The target is a CARD domain-containing protein from Oncorhynchus.

Target sequence: LAVDQLRFVRPKFVENVTEPTIKRLLDGLLQKKVVNDDEKDSVNVIAERADKARAIIDMVLKKGINACLILKTLLCEFDPFFFSDLCLS

Starting nanobody, numbered sequentially along the chain: QVQLQESGGGLVQAGGSLRLSCAASGTDISYTEMGWYRQAPGKQREWVAGILINGKPLYADFVKGRFTISRDNAKNTVFLQMNSLKPEDTAVYYCNRRDPELPLAETPWGKGTQVTVSS

Co-folded model of the target and the binder:
Amino acid sequence: LAVDQLRFVRPKFVENVTEPTIKRLLDGLLQKKVVNDDEKDSVNVIAERADKARAIIDMVLKKGINACLILKTLLCEFDPFFFSDLCLS
Amino acid sequence: QVQLQESGGGLVQAGGSLRLSCAASGTDISYTEMGWYRQAPGKQREWVAGILINGKPLYADFVKGRFTISRDNAKNTVFLQMNSLKPEDTAVYYCNRRDPELPLAETPWGKGTQVTVSS
Repeated sequence: LAVDQLRFVRPKFVENVTEPTIKRLLDGLLQKKVVNDDEKDSVNVIAERADKARAIIDMVLKKGINACLILKTLLCEFDPFFFSDLCLS
Repeated sequence: QVQLQESGGGLVQAGGSLRLSCAASGTDISYTEMGWYRQAPGKQREWVAGILINGKPLYADFVKGRFTISRDNAKNTVFLQMNSLKPEDTAVYYCNRRDPELPLAETPWGKGTQVTVSS
């Protein structure tokens, strides 16, 4: 279910997530051990915000349902307006 | 600077209603997203509802249609109509503006308004 939800909202996530939220998401994903230091670094070297967003959500989708649940939880914590708009729109 | 004054809280029985107000100064709320948050004793502050610049309301899942956020741009005021109140809604309620560039922990908070729902 969480995988399907994130896959469905992927276009809006990529288009609208902010750079500060991306940074907080990466730090949270590292802390929760969803990503490792190499994966976080691979996102940080990307120049364009939308490409960073693509990298994050695609990496999390690839890692399965528990990773997707963690991303949802972090997004709700860091940007509840965006979380609500993505899930209720 | 930005100042936010919450009011309208009180003691109410379960099933009752309250209308909270958030008067803003130092910012024009017609150009920002505004939100309501609550904090119960011993718990972290949680987002309850928001209103986007275009007027679209957003709600946390636990609201389940019981609350309605609105705003009056002429009065620079945001409202939270709270219906069908439950004891678990007991908390101090705060408003704040959304700042996507600042963590919420770093924004100024008002004193809030106490909502107490008795069974």

Nothing here is measured: both the structures and the effects on binding are computed predictions.

## Step 1: Position 98

Would changing R to L at position 98, in the nanobody's CDR3, give a better binder than the starting sequence?

Result: No, the predicted binder is far worse. R98 forms a salt bridge with target D79 and rests against target F81, while the leucine variant has no reliable placement. Leucine cannot pair with an acid, which probably explains the loss. The starting design remains the parent sequence, the one on which the next change is made.

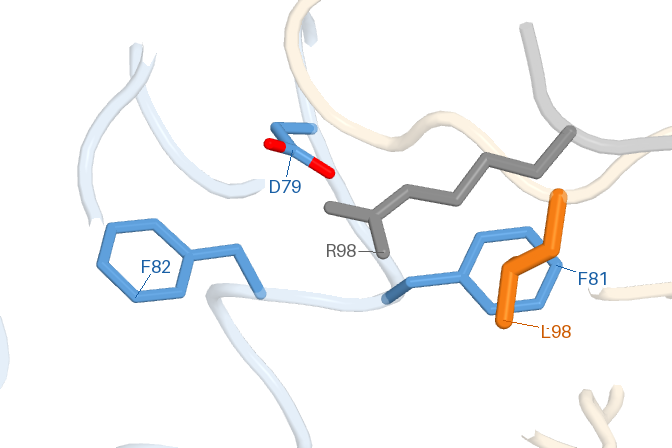
R to L at position 98 is overlaid on the parent's pose, with the old side chain gray, the new one orange and target D79, F81 and F82 blue. Each close-up shows one of several predicted models, with close polar atoms joined by dashes; the discussion ignores those that don't recur across predictions.

## Step 2: Position 101

Does the variant with E to D at position 101, in CDR3, outperform the parent sequence?

Result: No, it is predicted to underperform, so E101 stays. The glutamate lies against target P20, whereas aspartate only grazes it. The charge is the same, so the likely cost is the reach lost with one methylene group.

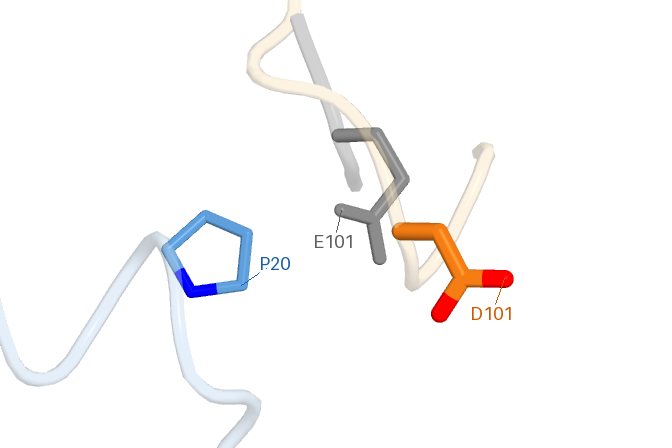
E to D at position 101 is shown beside target P20.

## Step 3: Position 58

Does L to N at position 58, in CDR2, strengthen the binder's hold on the target?

Result: No, predicted binding gets much weaker, and the change is dropped. L58 nestles against target F81, S84 and D85, but with asparagine the binder's position becomes uncertain. A polar amide is presumably a poor substitute for leucine beside an aromatic ring.

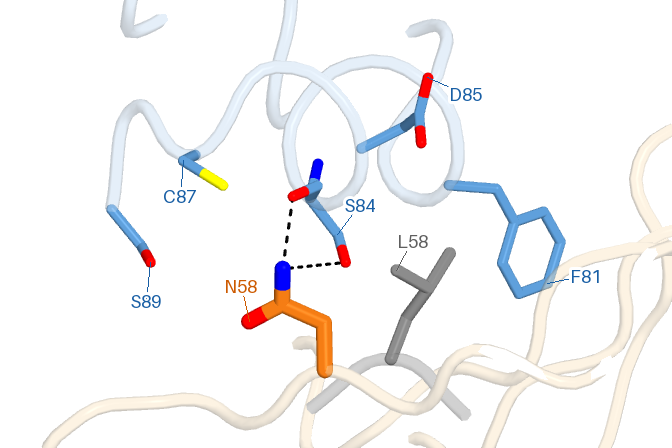
L to N at position 58 appears with target F81, S84, D85, C87 and S89.

## Step 4: Position 51

Is the version with I to Y at position 51, in CDR2, a better binder than the parent sequence?

Result: No, it is modelled as a far poorer binder. I51 only brushes target F81, yet tyrosine leaves no convincing complex. Its large ring may disturb how CDR2 sits on the rest of the nanobody. I51 stays.

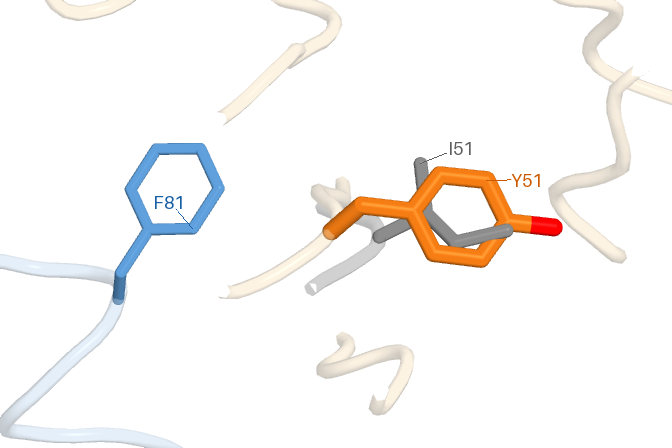
I to Y at position 51 is laid onto the parent's pose near target F81.

## Step 5: Position 58

Would L to R at position 58, in CDR2, give a better binder?

Result: No, a much worse one is predicted, and leucine is kept. The fit of L58 against target F81, S84 and D85 gives way to an uncertain arrangement. Arginine could in principle pair with D85, but this result and the asparagine one suggest that hydrophobic packing matters more here.

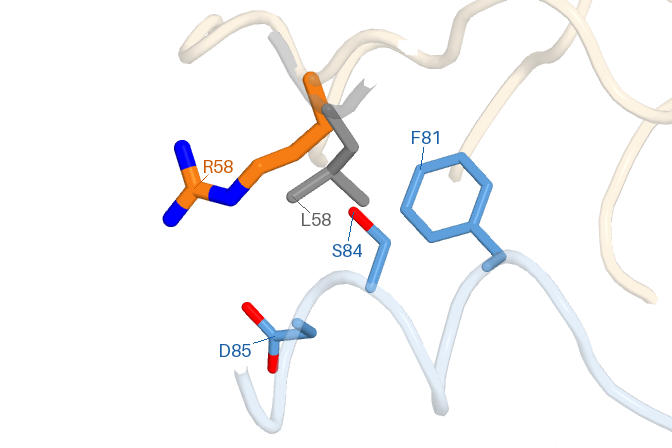
L to R at position 58 is shown with target F81, S84 and D85.

## Step 6: Position 51

Does the variant with I to R at position 51, in CDR2, outperform the parent sequence?

Result: No, it falls far short in the prediction and is set aside. The variant cannot be placed with confidence, and losing isoleucine's faint contact with target F81 hardly explains that. Like tyrosine, arginine may be too large for this spot in the fold.

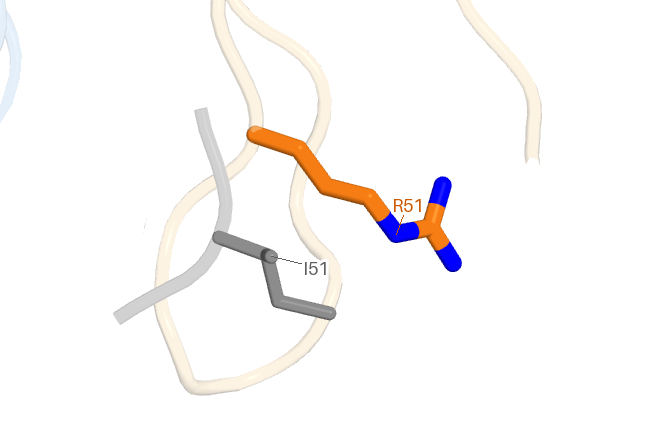
I to R at position 51 is shown with no target residue close enough to draw.

## Step 7: Position 51

Does I to V at position 51, in CDR2, strengthen binding?

Result: No, predicted binding stays roughly where it was, so the parent sequence keeps I51. Both side chains just skim target F81. Valine is also compact, branched and hydrophobic, so it probably preserves local packing that tyrosine and arginine upset.

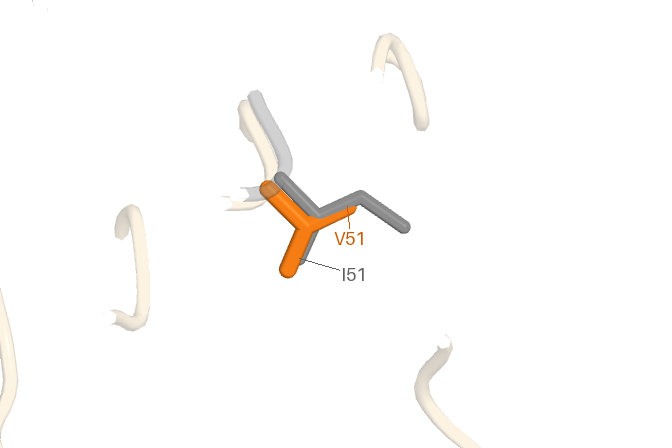
I to V at position 51 is shown without target residues, as none is near enough to draw.

## Step 8: Position 50

Is the version with G to N at position 50, in CDR2, the better binder?

Result: No, it is computed to be far poorer, and G50 remains. Glycine makes marginal contact with target F81, and the asparagine variant finds no dependable binding position. Having no side chain here may be what leaves room for the target's ring.

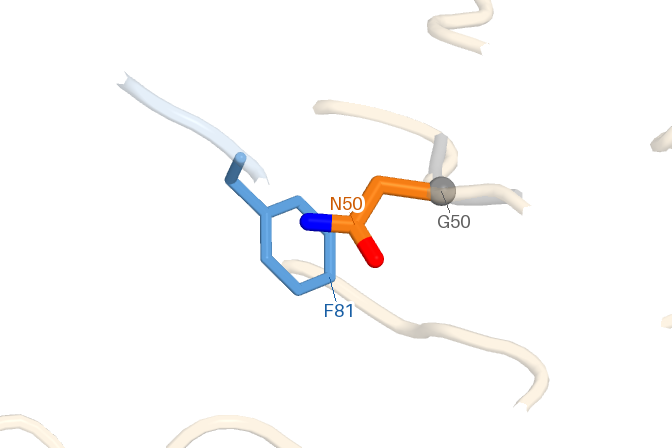
G to N at position 50 is superimposed on the parent's pose beside target F81.

## Step 9: Position 100

Would P to A at position 100, in CDR3, give a better binder?

Result: No, an equivalent one is predicted, and P100 is retained. Proline lightly touches target T18, P20 and R24, while alanine grazes only P20. Neither those glancing contacts nor proline's stiffness seems to matter much here.

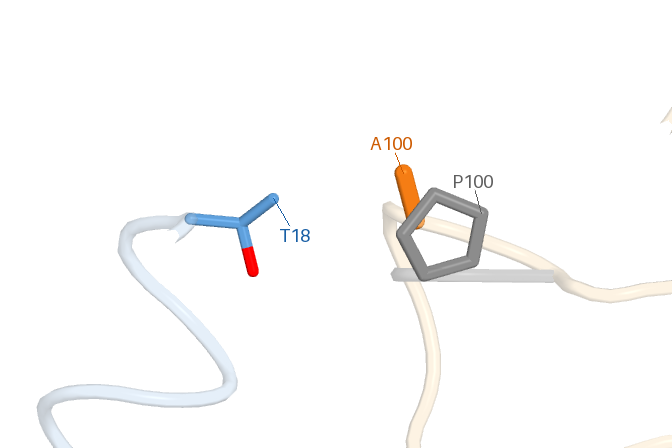
P to A at position 100 appears next to target T18.

## Step 10: Position 104

Does the variant with L to P at position 104, in CDR3, outperform the parent sequence?

Result: Yes, it is predicted to bind better and becomes the new parent sequence. L104 has no consistent contact with the target, whereas P104 settles against target P80.

The neighbouring binder residues gain contacts too. E101 makes a backbone hydrogen bond to target R24, P103 leans on target F78, and E106 forms a salt bridge with target R24. Proline restricts the backbone, so it may hold the loop in a shape that suits this helical surface.

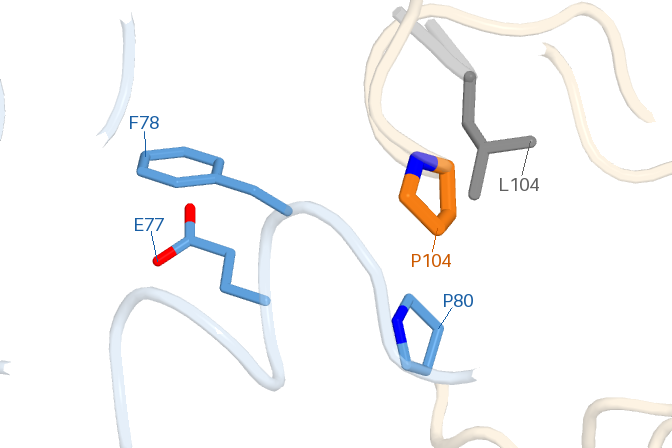
L to P at position 104 is shown with target E77, F78 and P80.

## Step 11: Position 56

Does K to I at position 56, in CDR2, strengthen the binder's hold?

Result: No, modelled binding gets far weaker, so lysine stays. K56 forms a salt bridge with target D85, and with isoleucine the complex is poorly defined. The likely cause is that a hydrocarbon side chain cannot replace that charge pair.

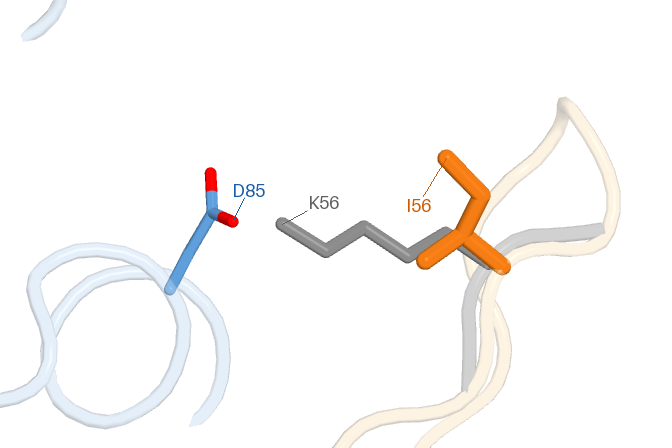
K to I at position 56 is overlaid on the parent's pose near target D85.

## Step 12: Position 33

Is the version with E to V at position 33, in CDR1, a better binder than the parent sequence?

Result: No, it is expected to be much poorer and is not kept. E33 sits against target F81, but the valine variant docks unconvincingly. A hydrophobic residue might seem a natural partner for phenylalanine, so that contact does not explain the result. The lost charge or valine's branched shape could be responsible.

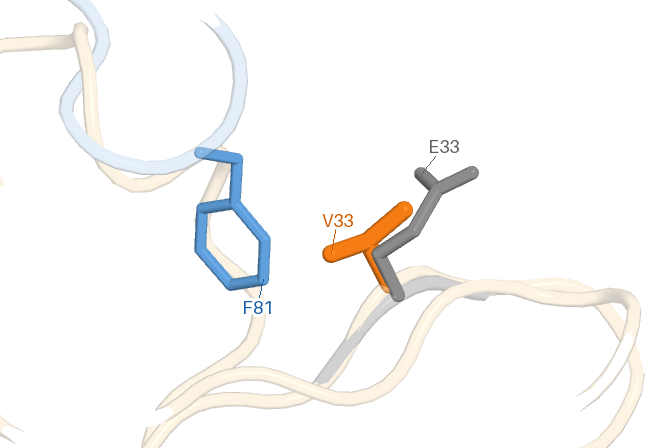
E to V at position 33 is laid onto the parent's pose beside target F81.

## Step 13: Position 35

Would G to A at position 35, in CDR1, give a better binder?

Result: No, the prediction is far worse, and glycine stays. G35 is only just in contact with target F81, yet one added methyl group leaves the binder without a trustworthy placement. As at position 50, the empty space may be what counts.

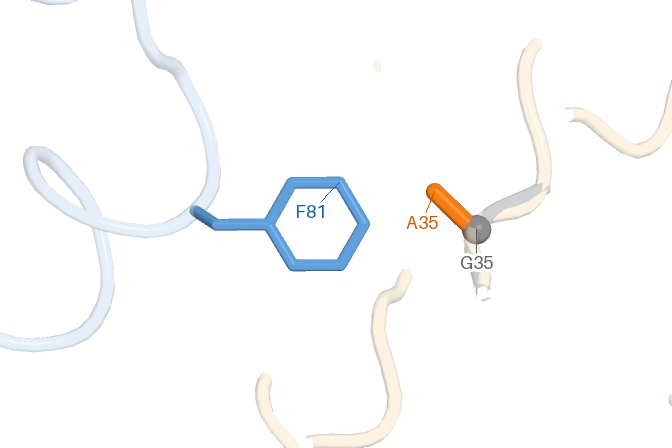
G to A at position 35 is superimposed on the parent's pose with target F81.

## Step 14: Position 98

Does the variant with R to Q at position 98, in CDR3, outperform the parent sequence?

Result: No, it is predicted to underperform by a wide margin, so R98 remains. Arginine pairs with target D79 and lies against target F81, while glutamine yields no clear binding arrangement. With both a polar and a hydrophobic replacement faring badly, arginine's positive charge and length look important.

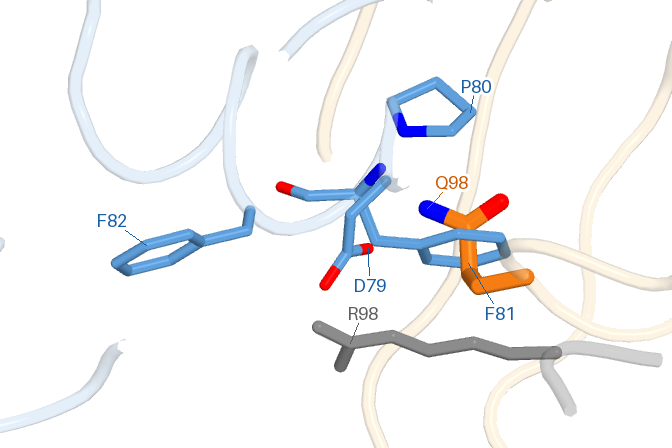
R to Q at position 98 is overlaid on the parent's pose with target D79, P80, F81 and F82.

## Step 15: Position 102

Does L to D at position 102, in CDR3, strengthen binding?

Result: No, computed binding gets much weaker, and the change is dropped. L102 merely brushes target R24. Although aspartate might be expected to attract that arginine, the variant cannot be positioned reliably. The contacts leave this unexplained, though a shift in loop shape is possible.

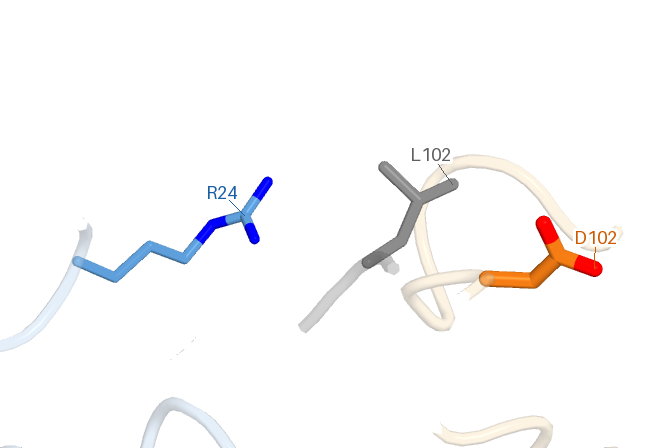
L to D at position 102 is laid onto the parent's pose near target R24.

## Step 16: Position 33

Is the version with E to D at position 33, in CDR1, a better binder than the parent sequence?

Result: Yes, it is predicted to be the better binder, and the change is kept. D33 rests against target F81 as E33 does, so no new contact accounts for the gain. Taken with the valine result, this suggests that an acid suits the position and that the shorter one fits more comfortably.

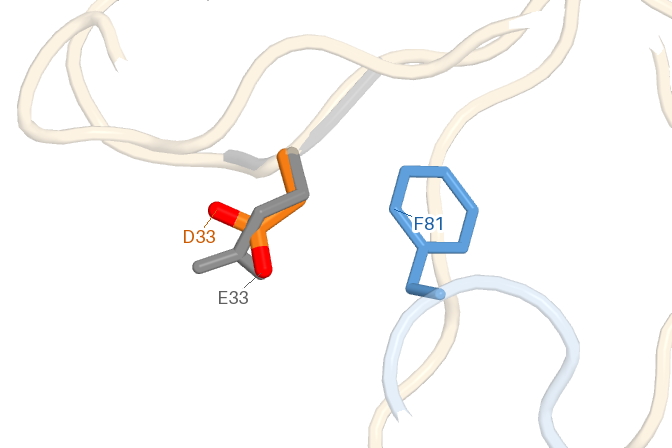
E to D at position 33 is shown beside target F81.

## The final design

The best design carries two changes, L to P at position 104 and E to D at position 33. It is predicted to bind far better than the starting nanobody, with moderate confidence in the modelled interface.

Final sequence: QVQLQESGGGLVQAGGSLRLSCAASGTDISYTDMGWYRQAPGKQREWVAGILINGKPLYADFVKGRFTISRDNAKNTVFLQMNSLKPEDTAVYYCNRRDPELPPAETPWGKGTQVTVSS

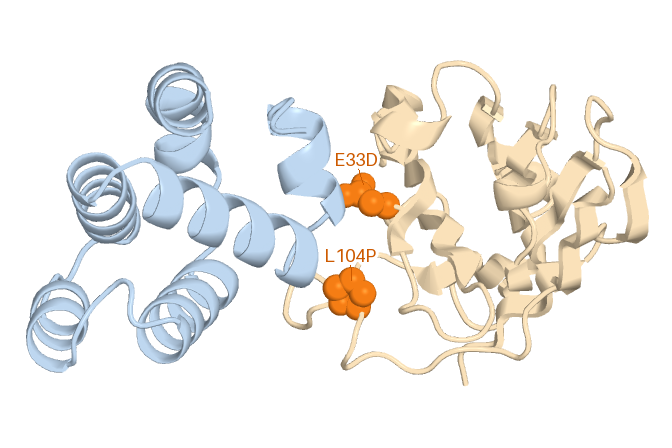
The whole final complex has the target in pale blue and the binder in pale orange, with the changed side chains, D33 and P104, as orange spheres.

## What this target wants from a binder

The predictions favor a close fit around target F81, supplied by binder D33, W47, L58 and R98. Among the residues tried, that means a short acid at 33 and a hydrophobic leucine at 58. They also favor positive partners for the nearby acids, with binder R98 meeting target D79 and binder K56 meeting target D85. Binder W47 also contacts target P80 and S84, binder Y59 makes a backbone hydrogen bond to target S84, and binder D61 rests on target S89, though no step tests these three positions.

In CDR3, the predictions favor the longer glutamate at 101 and a proline at 104 against target P80. In that arrangement, binder E101, P103 and E106 gather around target R24, and P103 also reaches target F78.

The changes to avoid, according to the predictions, are removing the charge at binder positions 33, 56 or 98, making 58 polar or charged, and putting aspartate at 102. Light contact does not make a position free to change: the modelled interface does best with a compact hydrophobic residue at 51 and glycine at both 35 and 50.